Our target was an N-acetyltransferase from Streptomycetaceae: MLIRDAVVGDGPALARVHFDAWHVGYAGLMPQGLLDATTMERRTVSWQLTLSGERTLRENILVAEVNGTPLGFAHTGPGRDADADGAGELWALNVAPSQWGSGLASTLVRTAHDVLRRGGFDRATLWVLTGNARARRFYERHGWSPDGVAREETIRGFTIPELRYTLDLRLT

We started from this 65-residue minibinder: DPAYGVDVPLYFSPDQFKIPEAFSAKVRLYFDADNRFKKFEILSASPGAKGRKIRLRDIIYALEF

Computed backbone of the complex, before any changes:
Amino acid sequence: MLIRDAVVGDGPALARVHFDAWHVGYAGLMPQGLLDATTMERRTVSWQLTLSGERTLRENILVAEVNGTPLGFAHTGPGRDADADGAGELWALNVAPSQWGSGLASTLVRTAHDVLRRGGFDRATLWVLTGNARARRFYERHGWSPDGVAREETIRGFTIPELRYTLDLRLT
Amino acid sequence: DPAYGVDVPLYFSPDQFKIPEAFSAKVRLYFDADNRFKKFEILSASPGAKGRKIRLRDIIYALEF
Repeated sequence: MLIRDAVVGDGPALARVHFDAWHVGYAGLMPQGLLDATTMERRTVSWQLTLSGERTLRENILVAEVNGTPLGFAHTGPGRDADADGAGELWALNVAPSQWGSGLASTLVRTAHDVLRRGGFDRATLWVLTGNARARRFYERHGWSPDGVAREETIRGFTIPELRYTLDLRLT
Repeated sequence: DPAYGVDVPLYFSPDQFKIPEAFSAKVRLYFDADNRFKKFEILSASPGAKGRKIRLRDIIYALEF
């Protein structure tokens, strides 16, 4: 298992990880109409633009490889919420379904904590789907806890309820 | 070196996405002879009625969903 920075050529592989993690992991948790609209083609273009565009200061994209195959990613950067107050944020964490339970996600999130800490952040936030008990337990095992903030995202006309979690990077 | 490009027209509306107003964009994706993606170019981005500047992040967000 290798954790490395993403390169521009990773786009299709990260799109596959992202697509599969969503369609397997969010079945029954997100509206089916949203999952159906989220295609491999759109994911691939999105990752191609992300990887070839300019990144924000302290923005990082980590790739987890197993035998040379990208099977996970973590996307970190400055907090994007209005009340971020200088915090970092885990923007996304996804692992291919074939690697669930393998320890790859745990290694990847711990590396993301280190990257956020080295970026000078004292704390970080993330948003998790309210109904995603598996993800919520995973983050709690890794030191995250809910901070009492909730939101509803509107995506393609669907309402997606999320909870905010926080992590004190000084304690990790 | 790119060998060819593909034009992708995009339209996003506030009733489908969390954005303040509708916008359109056209992006060209460049590929090499082995069909590997090399780079992109934003050919145009038309702001909505309020004239808001369309940024790369706006396009990426809308494409993600």

The site centred on a target helix that presents charged E41, R42 and R43, polar S46, Q48 and S52, and hydrophobic V45 and L49. The target's W22, L34, I155 and R156 also formed part of it. Every structure and binding outcome here was computed by a prediction model, and none was measured in the lab. At each step, one mutation was made in the best design so far, which I'll call the template.

## Step 1: R57H

With R57H, the binder's predicted affinity for the target fell. From the binder's helix, R57 had hydrogen bonded to the target's T56 and rested against its W91. Histidine is shorter and usually uncharged, so it may have been unable to do either, though the variant could not be placed reliably. We kept arginine.

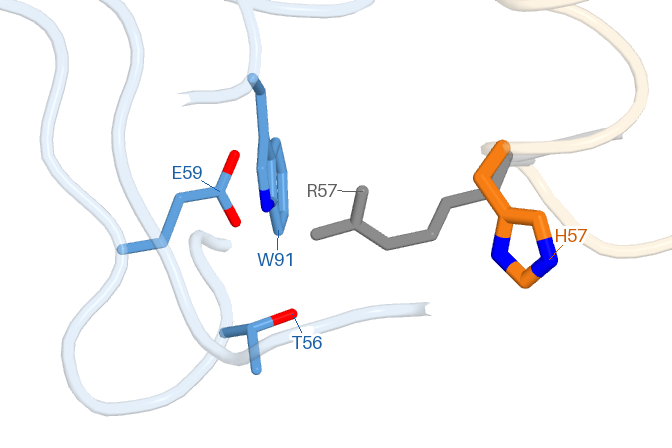
R57H near target residues T56, E59 and W91, with the old side chain in gray, the new one in orange and the target's residues in blue. Only one of the repeated predictions is pictured each time, with dashes for its possible hydrogen bonds; the text follows the consensus of the predictions, so the two can differ.

## Step 2: F37V

F37V probably left the binder holding on far less tightly, according to the prediction. F37, in a binder loop, had lain against the target's V8, Q48 and S52. The variant had no trustworthy bound structure, but valine presumably could not span the surface that the ring had covered.

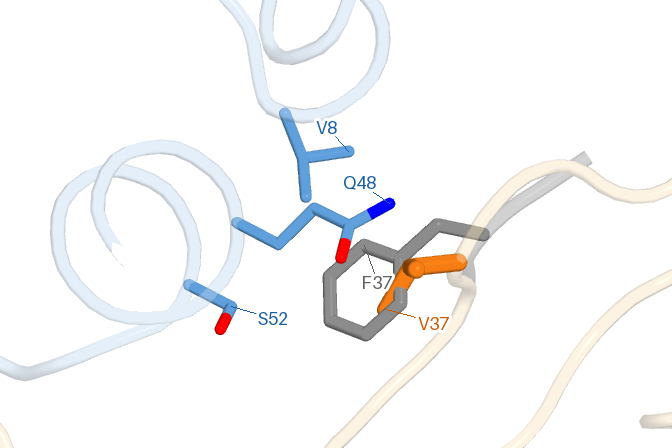
F37V laid onto the template's pose, with target residues V8, Q48 and S52.

## Step 3: P9D

The computed outcome for P9D, relative to the template, was a large gain. P9, in the binder's first strand, had made no steady target contact, whereas D9 formed a backbone hydrogen bond with the target's R42. Replacing proline frees a backbone NH, and aspartate brings a negative charge toward an arginine, so either change may have helped.

The binder also shifted. Its Y4 gained a hydrogen bond to the target's Q48, while its V6 and L29 picked up the target's V45 and L49, respectively. In exchange, binder Q16 and F17 let go of target R156, and binder K18 lost its salt bridge to target E153. This variant became the template.

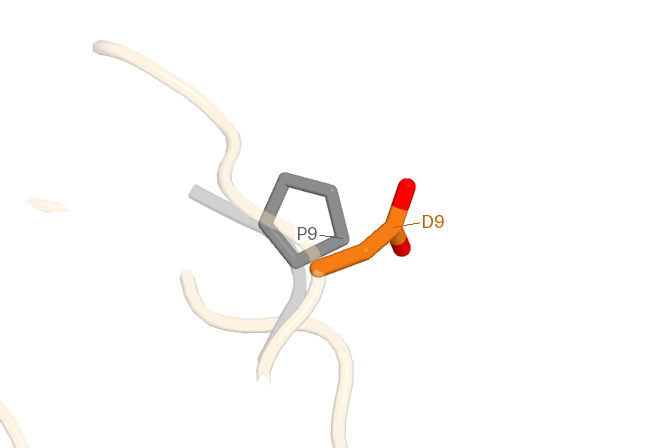
P9D, with the old binder laid onto the new pose and no target residue near enough to draw.

## Step 4: F65I

F65I likely left complex formation unaffected in the model. F65, the binder's last residue, had only grazed the target's W22. Isoleucine instead leaned on the target's I155 and made a backbone hydrogen bond with its R156. These contacts brought no clear benefit, and phenylalanine stayed.

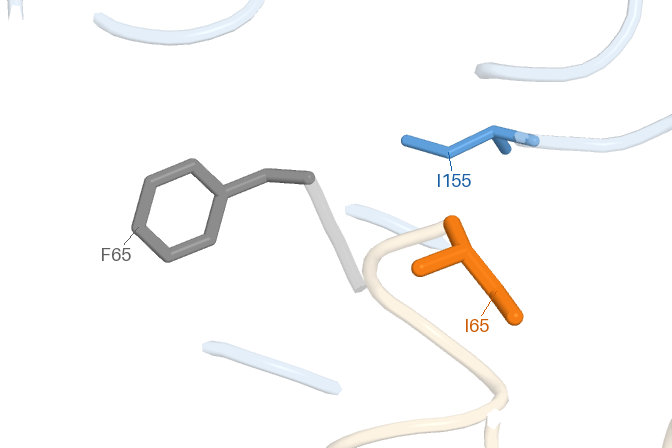
F65I beside target residue I155, with the old binder laid onto the new pose.

## Step 5: F37V with D9 in place

Against the new template, F37V was predicted to be far weaker. In the shifted pose, F37 had pressed on the target's L49 and made a backbone hydrogen bond with its S52. Once again, valine yielded no dependable placement, suggesting that both poses relied on a large side chain in this loop.

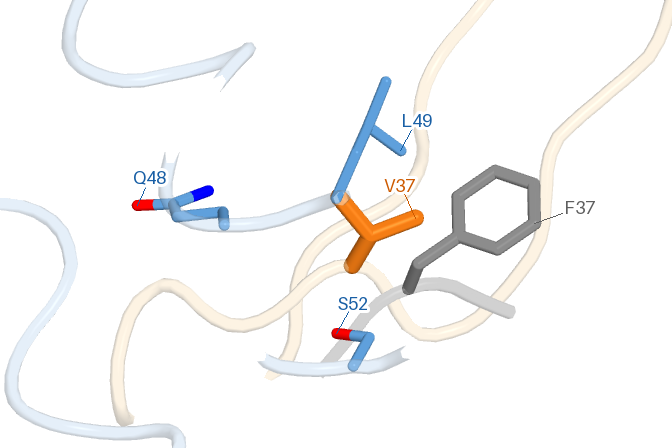
F37V laid onto the template's pose, with target residues Q48, L49 and S52.

## Step 6: V8E

With V8E, predicted affinity stayed about where it was. The binder's own V8, in the first strand, had no consistent partner on the target. Glutamate formed a salt bridge with the target's R42 but also came close to its negatively charged E41. Attraction and repulsion may have cancelled, and the mutation was left behind.

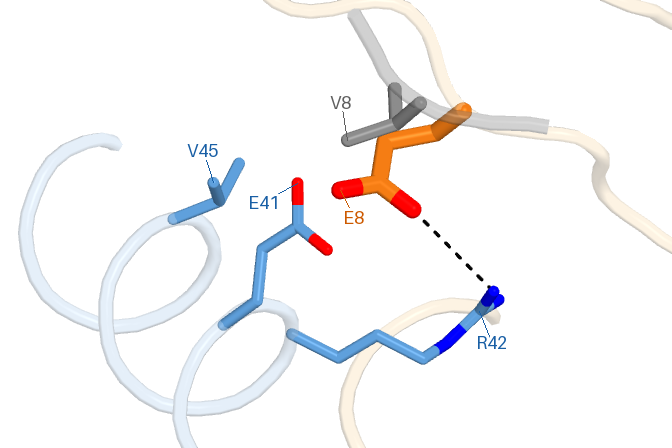
V8E with target residues E41, R42 and V45.

## Step 7: L63Q

L63Q was expected to leave the binder attached much more loosely. L63, on the binder's helix, had nestled against the target's R42 and S46, and the variant could not be positioned with confidence. Even polar residues offer carbon surfaces to pack against, and burying glutamine's amide there may have cost more than it returned.

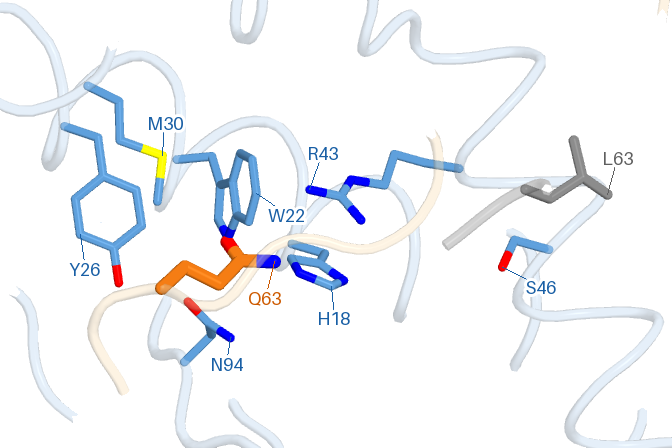
L63Q laid onto the template's pose, among target residues including W22, R43 and S46.

## Step 8: F65Y

For F65Y, the predicted result against the template was a wash. Where phenylalanine had just brushed the target's W22, tyrosine settled against its W22, L34 and I155 and added a backbone hydrogen bond with R156. The contacts don't explain why this failed to help. The template was unchanged.

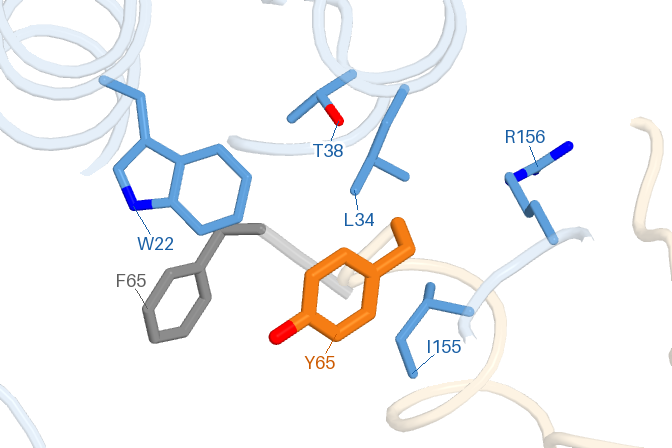
F65Y with target residues W22, L34, T38, I155 and R156, the old binder laid onto the new pose.

## Step 9: L10W

L10W likely disfavored complex formation, and by a wide computed margin. Both side chains, on the binder's first strand, made only glancing contact with the target's R42. Next door, however, the binder's D9 lost its backbone hydrogen bond to that arginine. The bulky tryptophan may have disturbed how the strand sat.

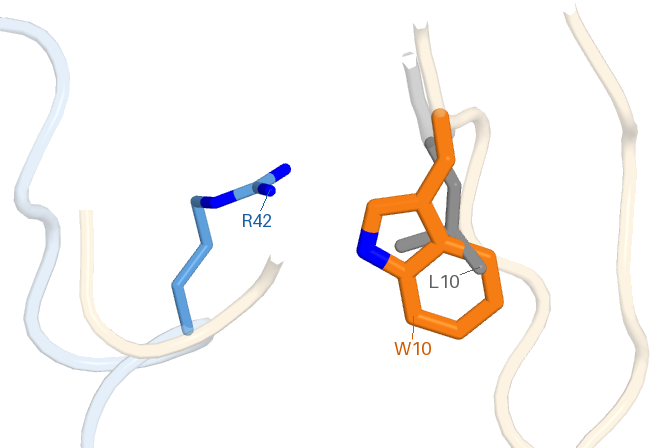
L10W beside target residue R42.

## Step 10: L29D

L29D versus the template came out far weaker in the prediction. From the binder's second strand, L29 had covered the target's V45 and L49. No reliable complex emerged with aspartate, plausibly because a charge is costly to pull out of water and set against two hydrophobic side chains.

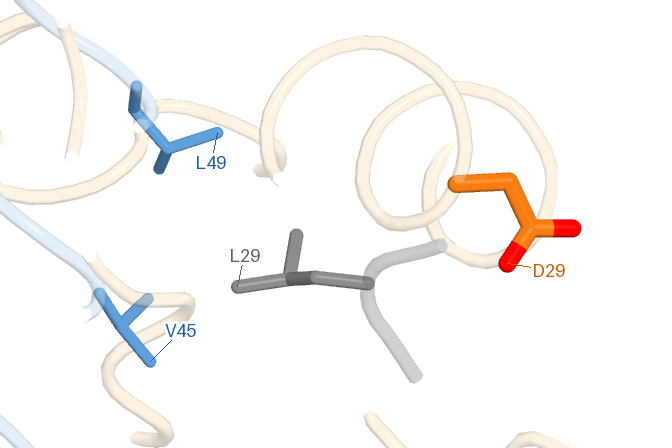
L29D laid onto the template's pose, with target residues V45 and L49.

## Step 11: R36A

With R36A, the modelled affinity held roughly steady. R36, in a binder loop, had rested on the target's V8, while alanine only skimmed that residue and the target's S52. The long side chain and its charge therefore seemed dispensable, but with nothing gained, we kept R36.

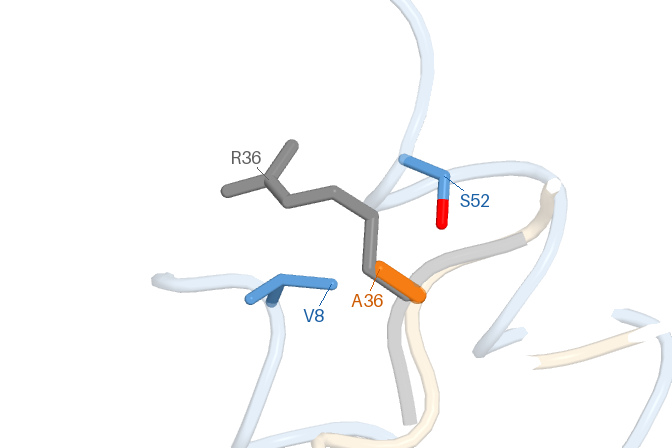
R36A with target residues V8 and S52.

## Step 12: N35G

N35G probably left the binder holding on about as tightly, by the model's account. In the same loop, N35 had packed against the target's Q48, and glycine made a backbone hydrogen bond with it instead. One contact may have substituted for the other. The mutation was not carried forward.

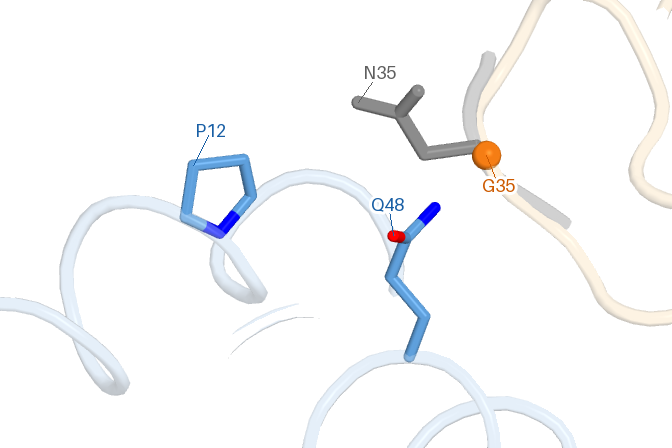
N35G with target residues P12 and Q48.

## Step 13: L10Q

The predicted outcome for L10Q, compared with the template, was a heavy loss. Glutamine, like leucine, hardly reached the target's R42, so the contacts offer no explanation. Since both a larger aromatic and a polar replacement fared badly, leucine may have been supporting the binder's own structure around this strand.

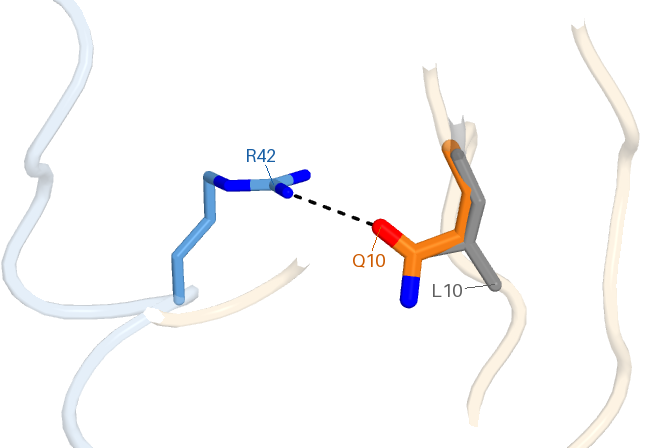
L10Q beside target residue R42.

## Step 14: L63I

L63I likely made little difference to modelled complex formation. Isoleucine preserved the packing against the target's R42 and S46 and added backbone hydrogen bonds with its R42 and R156. Binder E64 also gained a hydrogen bond to target S46, and binder F65 a backbone one to R156. Set beside the glutamine result, this suggests that hydrophobic character mattered more than exact shape. Leucine stayed.

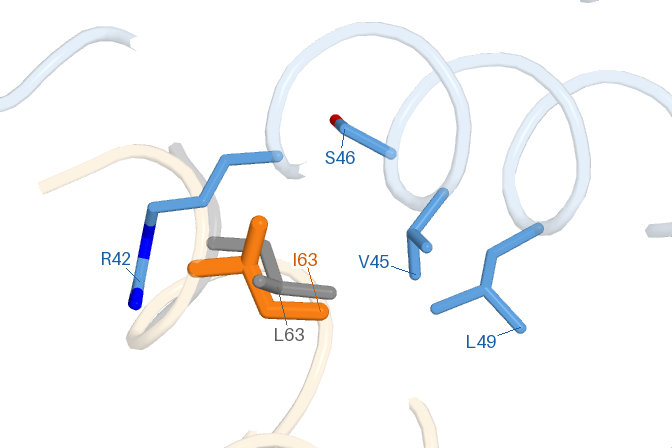
L63I with target residues R42, V45, S46 and L49.

## Step 15: F65W

F65W and the template were predicted to be about equivalent. Tryptophan replaced a light touch on the target's W22 with packing across its W22, M30, L34 and I155, plus a backbone hydrogen bond with R156. Binder F31 also gained contact with target V45. Perhaps a mobile chain end profits little from extra contacts, as isoleucine and tyrosine had also suggested. We kept F65.

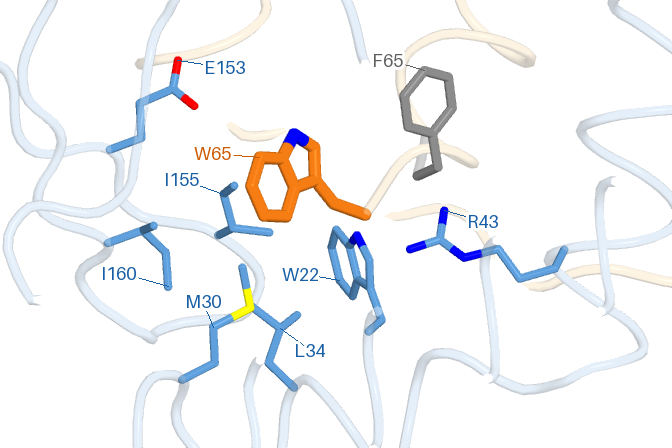
F65W among target residues including W22, M30, L34 and I155.

## Step 16: L29V

With L29V, the predicted affinity rose. Valine kept leucine's contacts with the target's V45 and L49, and F31, on the same binder strand, came to rest on V45 too. Valine is hydrophobic, compact and well suited to strands, so it may have let the surfaces fit more closely. That F31 contact had also appeared with F65W without a gain, so it may not be the whole reason. This mutation was kept.

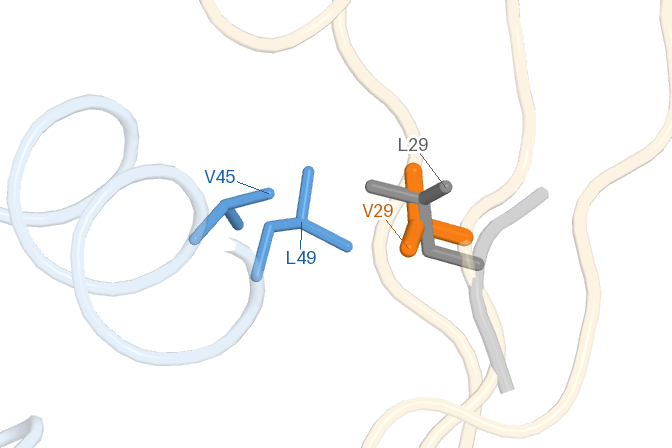
L29V with target residues V45 and L49.

## The design as a whole

The best design carried P9D and L29V and was predicted to bind far better than the start, with a confidently modelled interface: DPAYGVDVDLYFSPDQFKIPEAFSAKVRVYFDADNRFKKFEILSASPGAKGRKIRLRDIIYALEF

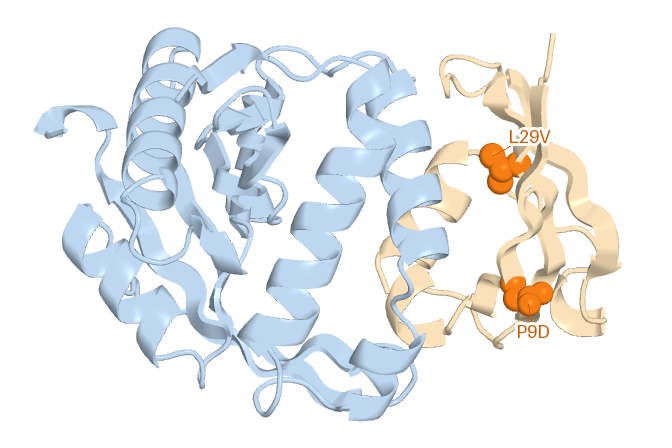
The final complex, with the target in pale blue, the binder in pale orange and the side chains changed by P9D and L29V as orange spheres.

So what did this target want from a binder? The predictions favored a hydrophobic cover over the target's V45 and L49, supplied by binder V6, V29, F31, F37, L56, I60 and L63. Among the positions tested, they preferred a compact nonpolar side chain at 29, the large phenylalanine at 37, and either leucine or isoleucine at 63. At binder position 9 they favored aspartate over proline, with a backbone hydrogen bond to the target's R42, and at 10 they favored leucine despite its slight contact. Arginine beat histidine at 57, though that was tested only in the starting pose.

Binder positions 8, 35, 36 and 65 tolerated the mutations tried, but extra contacts there bought no clear predicted gain. The things to avoid, on these predictions, were a negative charge at 29, a polar side chain at 63, a small one at 37, and a bulky or polar replacement at 10.